A binder to this site on nitrilotriacetate monooxygenase component B faces a mixed chemical problem: acidic and basic side chains lie among exposed hydrophobic ones, on a surface built largely of loops and helices. Covering the nonpolar groups risks stripping neighboring charges of water. The structures here are predictions, and every binding outcome is computed from them rather than measured.

Target sequence: MVSPEQFRDVMARHAAGVTVVTTAGPTGYHGVTVTAFCPLSLDPPLVLVCIDRQQQSHRLLETAAGWVVNLLSRDQEFLAEQFAGRAPLADSRFSRLPHHLGPLGIPRLDGCLAWIDCRPWARYEGGDHSIFVGQVVALDLGPANDPLIYFERQYYELAW

Starting binder, 81 residues: MSEYYAKNIIKIEKELRLTREELEELIELLKELVEKYNSDDRYLMNVVVEAEPDEDDPDYVNVHIKLYLVELSEEFRERIR

Predicted starting complex, target first:
């Protein structure tokens, strides 16, 4: 039987780019750090993110009109920590965070490598997570930069 | 250097071995520091504090601190005024 600890230890060796998924809800804007992101389809253009069913972001995304996948740059570790819930002293006000709105009226965090604006397309259960499939309605590249990488439970940048 | 929103981004990372009382004092100092910088529209400050009990002495904790200070660009600050 695979234990949760063994699972986490092995998956920590899967290097992943870091994203923050932003959305708009009844009480304002919200974000959650996600490494479980995957480009899915070209036609229709689809991506997916996996969200823990116990997180507030899960409840928000279940009824959201859309969301943005923000691909974080190497300079944005502070955002990754904030939206992972590991920065309890951070100012939670979205108005203080550098951002602009995409075409769906949902925050795009400034300085990211790219933004992927999504409408809900499908949702599937996957154990303690749900798979949120989004249809990509707009996307843009941000400033050229290196990605923020998550590996072995730490943040890294590419070596040149 | 900085592009759209930030003129400078500084990360300070430190590992400390503290008593629980010292950790409480540090957290209060960090709260004051964060409030000071975040009340100034030139900055965003973010602090991560992780603490684990010391394996050898229960009166101590091992503390990992990451502090991020973002100096916002004039361009961004003008956009949000």

Each mutant is compared with the reference, the best design up to that point, and mutations carry forward only where stated.

The first mutant combines N8K, at a strand 1 position with no steady target contact, and V34A, where a helix 1 valine rests against target L89. Owing to offsetting effects or none at all, the predicted complex is about as stable as before. K8 finds no partner and A34 still reaches L89, while binder R79 gains a hydrogen bond to the target H99 backbone.

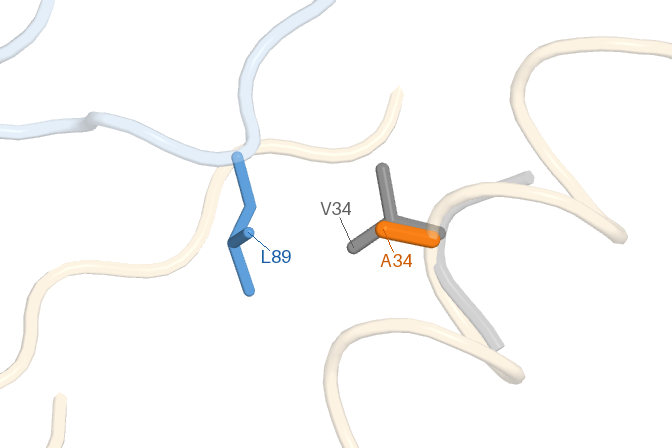
V34A beside target L89, with the old side chain gray, the new one orange and target residues blue. Dashes in these pictures mark polar contacts in a single prediction; the description keeps to bonds found in a majority of the models.

K31R replaces a helix 1 lysine that also leans on target L89. Against the reference, predicted binding is equivalent. Arginine only grazes L89, suggesting that this contact tolerates some loosening.

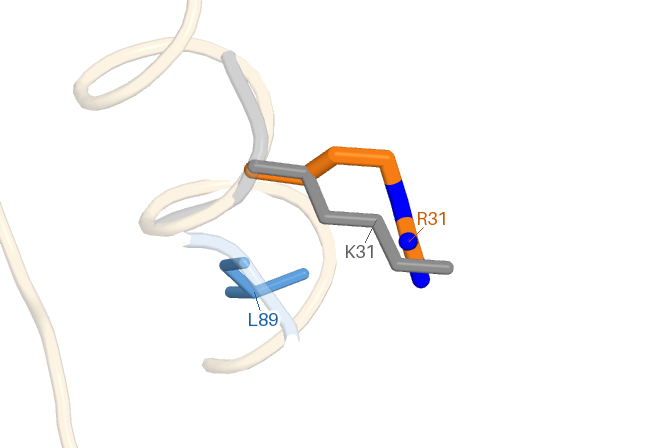
K31R beside target L89.

K11L alters a strand 1 lysine that forms a salt bridge with target E77. The change seems to hurt predicted binding. The mutant cannot be placed reliably on the target, plausibly because leucine offers the carboxylate no countercharge.

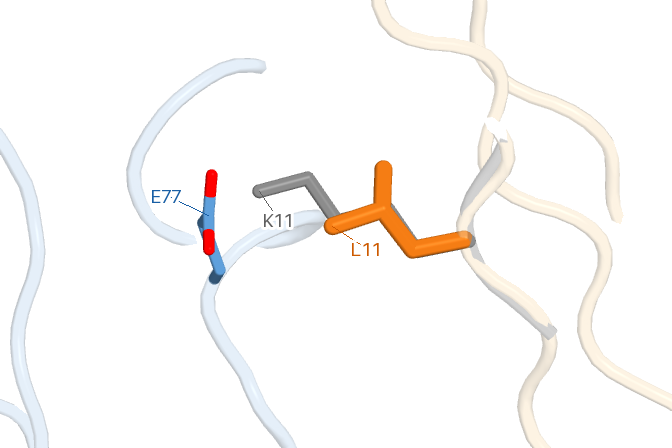
K11L beside target E77.

Y68F and F76T enter together. In strand 3, Y68 hydrogen-bonds to target E77 and lies against E77, F78 and E81; in helix 2, F76 touches target P98. The computed verdict is stabilizing, and this mutant becomes the reference. F68 retains contact with E77 and F78, T76 still meets P98, and binder Y4 and R79 gain hydrogen bonds to target D75 and the H99 backbone, respectively. The tyrosine hydroxyl appears dispensable, but neither mutation can be credited alone.

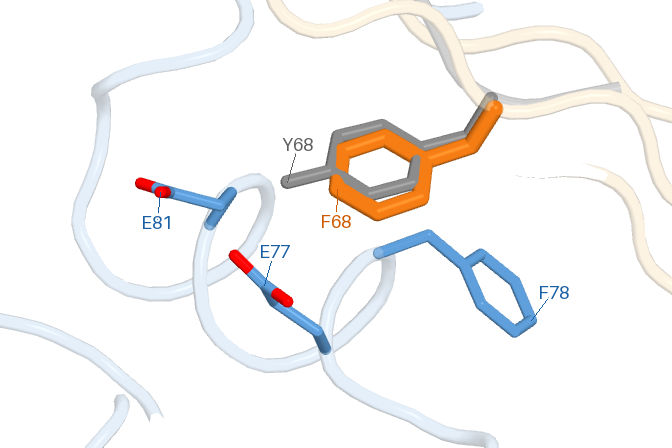
Y68F with target E77, F78 and E81.

I65V shortens a strand 3 residue that makes no steady target contact. When introduced into this binder, it has essentially no effect on predicted binding. Valine likewise stays clear of the target, which probably explains the indifference.

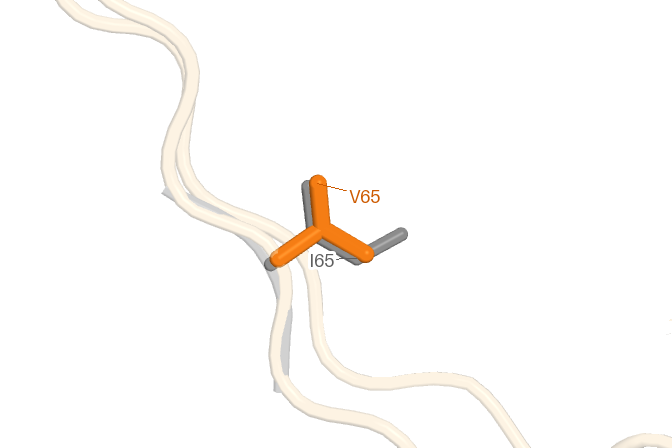
I65V, with no target residue near enough to draw.

I80L changes a helix 2 isoleucine lying against target R96. With it in place, predicted binding rises, and the mutation is carried forward. Leucine instead meets target L97 and P98, and binder F68 regains contact with target E81. Moving the side-chain branch outward probably suits this nonpolar patch.

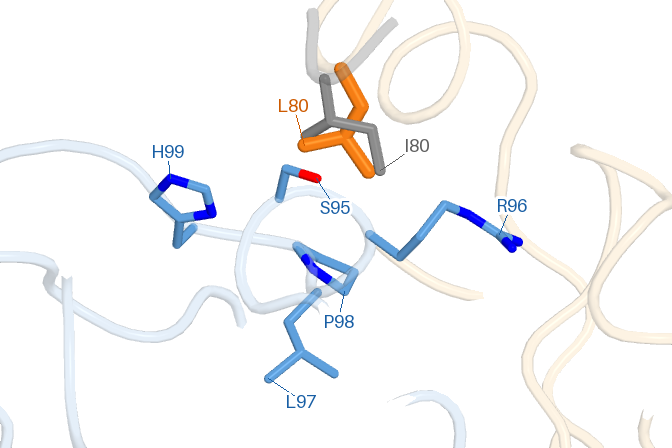
I80L with target R96, L97 and P98.

M45Y replaces a strand 2 methionine that just brushes target A90. Owing to this mutation, the modelled complex weakens. Tyrosine only skims A90 and D91, while binder N46 loses target A87 and binder F68 loses E81. The rigid ring may disturb its neighbors without adding useful contact.

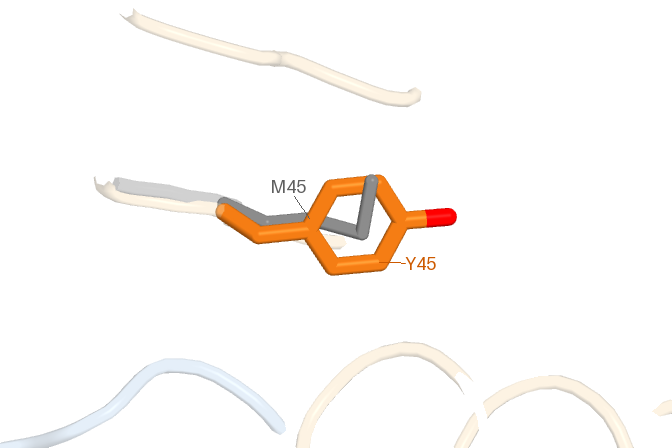
M45Y, with no target residue near enough to draw.

N38S shortens a helix 1 asparagine that touches target D91 and makes a backbone hydrogen bond with target R96. Relative to the reference, predicted binding is weaker. The R96 bond survives, but the D91 contact goes, as do the links from binder N46 to target Q82 and A87. Serine is probably too short to fill the space.

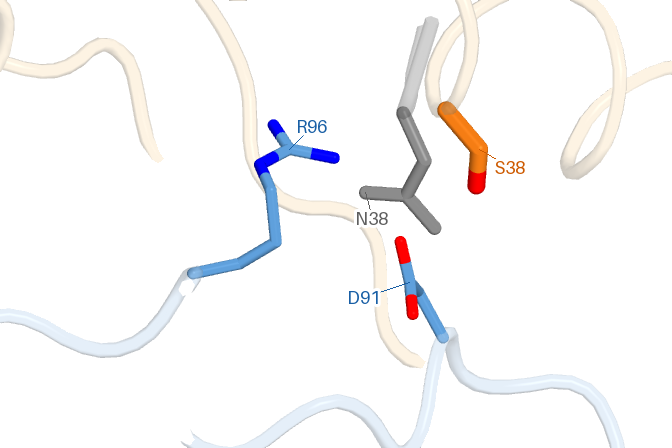
N38S with target D91 and R96.

I9F enlarges a strand 1 residue resting against target D75. The change seems to do nothing for predicted binding. Phenylalanine keeps that contact, though binder Y5 loses target F78; extra nonpolar bulk apparently earns little beside an aspartate.

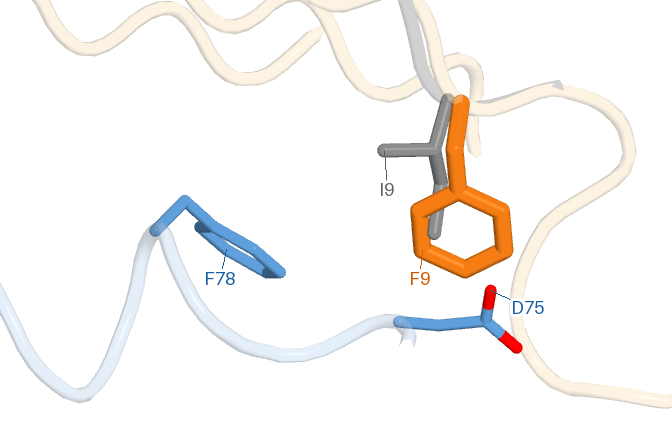
I9F with target D75 and F78.

K66R exchanges a strand 3 lysine that pairs with target E77 and E81. The computed verdict is destabilizing. Arginine preserves both salt bridges and presses against E81, but binder Y5 loses target F78 and binder N46 loses target Q82 and A87. Charge alone appears insufficient, and the broader guanidinium group may shift the surrounding fit.

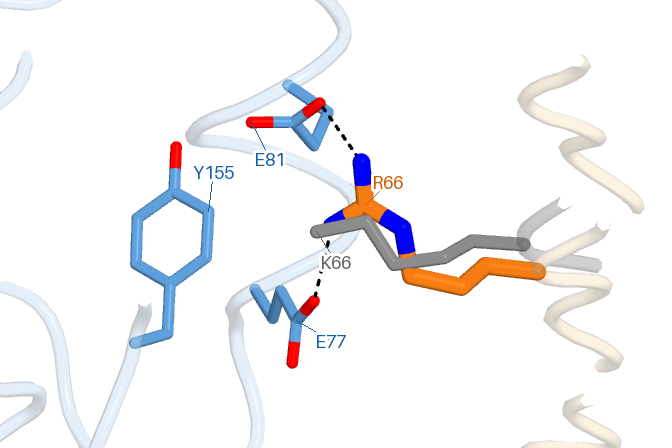
K66R with target E77, E81 and Y155.

N38E returns to the asparagine beside target D91 and R96. When introduced, it impairs predicted binding. Glutamate keeps both contacts but puts a negative charge close to D91, so repulsion is the likely cause.

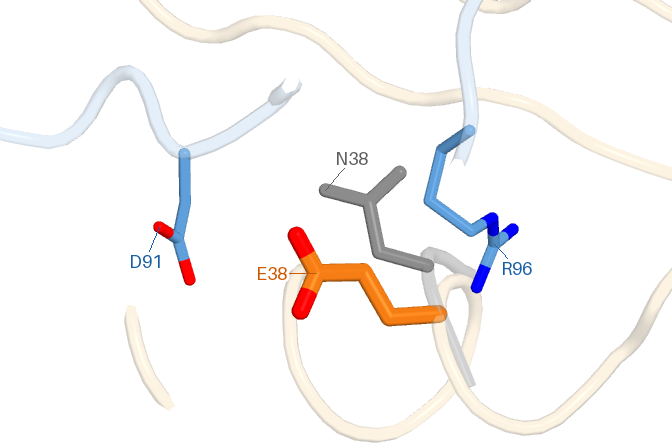
N38E with target D91 and R96.

Y43K and K66Y jointly alter a strand 2 tyrosine, which makes a backbone hydrogen bond with target R96, and the lysine paired with target E77 and E81. With both in place, predicted binding falls sharply. No dependable binding geometry emerges. Removing a countercharge from the glutamates and adding a cation near R96 could each contribute, but the effects cannot be separated.

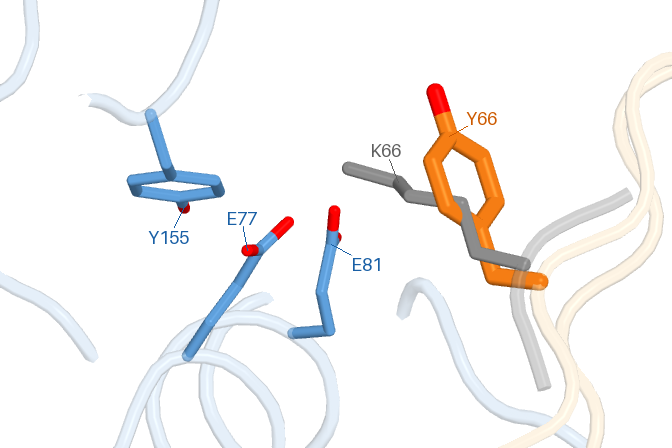
K66Y superimposed on the reference pose, with target E77, E81 and Y155.

V34A now appears alone, trimming the valine against target L89. Owing to this mutation, the predicted complex strengthens, and the mutant becomes the reference. Alanine keeps the contact and binder N38 gains a hydrogen bond to the L89 backbone, although a few contacts elsewhere lapse. The smaller residue may let helix 1 settle closer to this loop. The earlier neutral result included N8K and preceded the other retained mutations, so the benefit may depend on context.

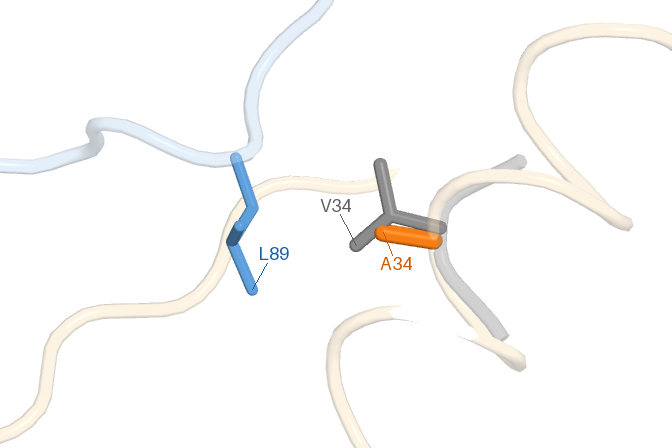
V34A beside target L89.

V70T puts a hydroxyl on a strand 3 valine that sits against target F78. Compared with the reference, predicted binding is far weaker. Threonine scarcely reaches F78, and binder N38 loses its contacts with target L89 and D91. Because the two side chains are similar in shape, polarity beside the aromatic ring is the likely problem.

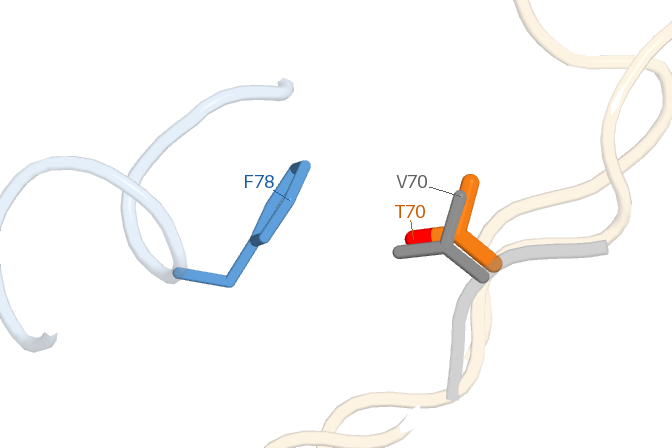
V70T beside target F78.

N38H replaces the asparagine that now engages target L89, D91 and R96. The change seems to leave predicted binding unaltered. Histidine hydrogen-bonds to the L89 and D91 backbones, touches A90 and D91, and trades the R96 backbone bond for one with target R93. These gains may offset the loss of contact between binder A34 and target L89, and between binder N46 and target F78.

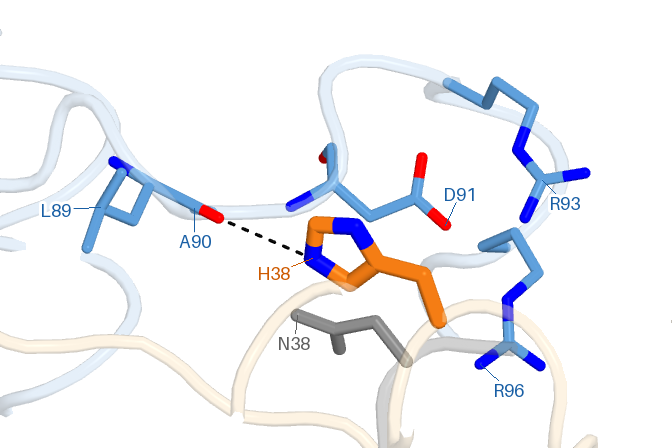
N38H with target L89, A90, D91, R93 and R96.

N46L and F68M enter together. In strand 2, N46 hydrogen-bonds to the target F78 backbone and touches F78 and A87, while F68 lies against target E77 and F78. The computed verdict is strongly destabilizing. Leucine spreads across F78, E81, Q82, P88 and D91 but cannot make the hydrogen bond. Methionine keeps both partners, while binder Y4 and Y5 lose contacts. The lost bond and the lost ring are both plausible causes.

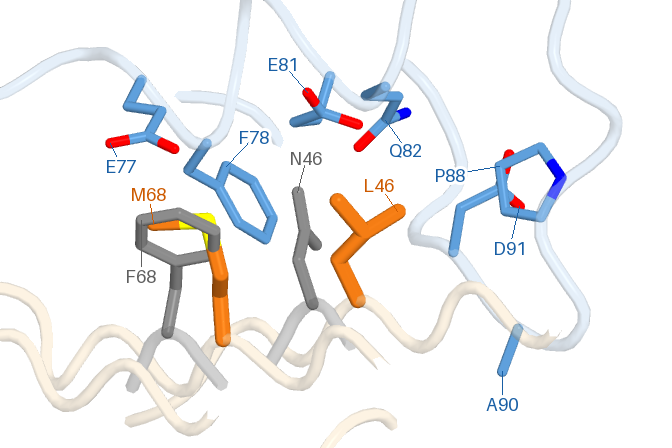
N46L and F68M with target E77, F78, E81, Q82, P88, A90 and D91.

F68S removes the ring that covers target E77 and F78. When introduced alone, it severely impairs predicted binding. The mutant's position on the target becomes uncertain, probably because serine leaves a gap where tyrosine or phenylalanine supplies a broad surface.

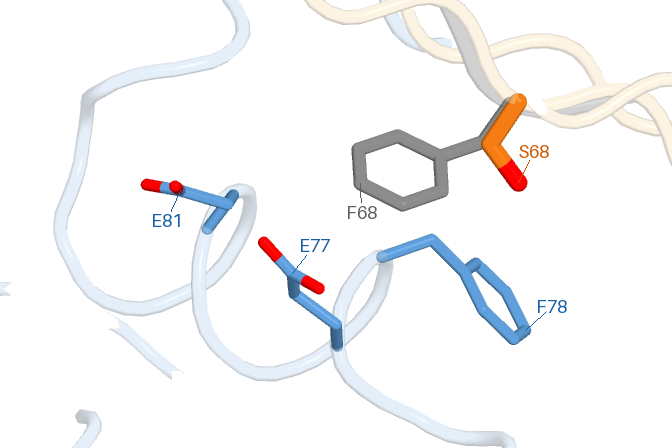
F68S superimposed on the reference pose, with target E77, F78 and E81.

The best design overall carries V34A, Y68F, F76T and I80L. Its interface is modelled with confidence, and its predicted binding is far better than that of the starting binder.

Final sequence: MSEYYAKNIIKIEKELRLTREELEELIELLKELAEKYNSDDRYLMNVVVEAEPDEDDPDYVNVHIKLFLVELSEETRERLR

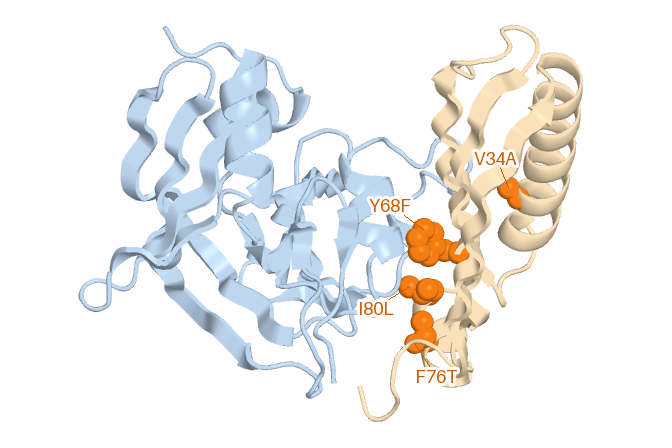
The final complex, with the target pale blue, the binder pale orange and side chains that differ from the start as orange spheres.

The predictions favor a binder that covers target F78 with nonpolar groups while pairing the adjacent E77 and E81 with positive charges. This calls for an aromatic ring at binder position 68, valine at 70 and lysines at 11 and 66. Asparagine at 46 supplies a hydrogen bond to the F78 backbone, although its role is not tested alone. Along the target loop from L89 to D91, the models prefer alanine at binder position 34, at least in the later background, and asparagine or histidine at 38. Leucine at 80 suits target L97 and P98.

The models disfavor small polar residues at binder positions 38, 68 and 70, a negative charge beside target D91, leucine at 11, tyrosine at 45 and even arginine at 66. Positions 9, 31 and 65 tolerate the mutations tried, with no predicted gain.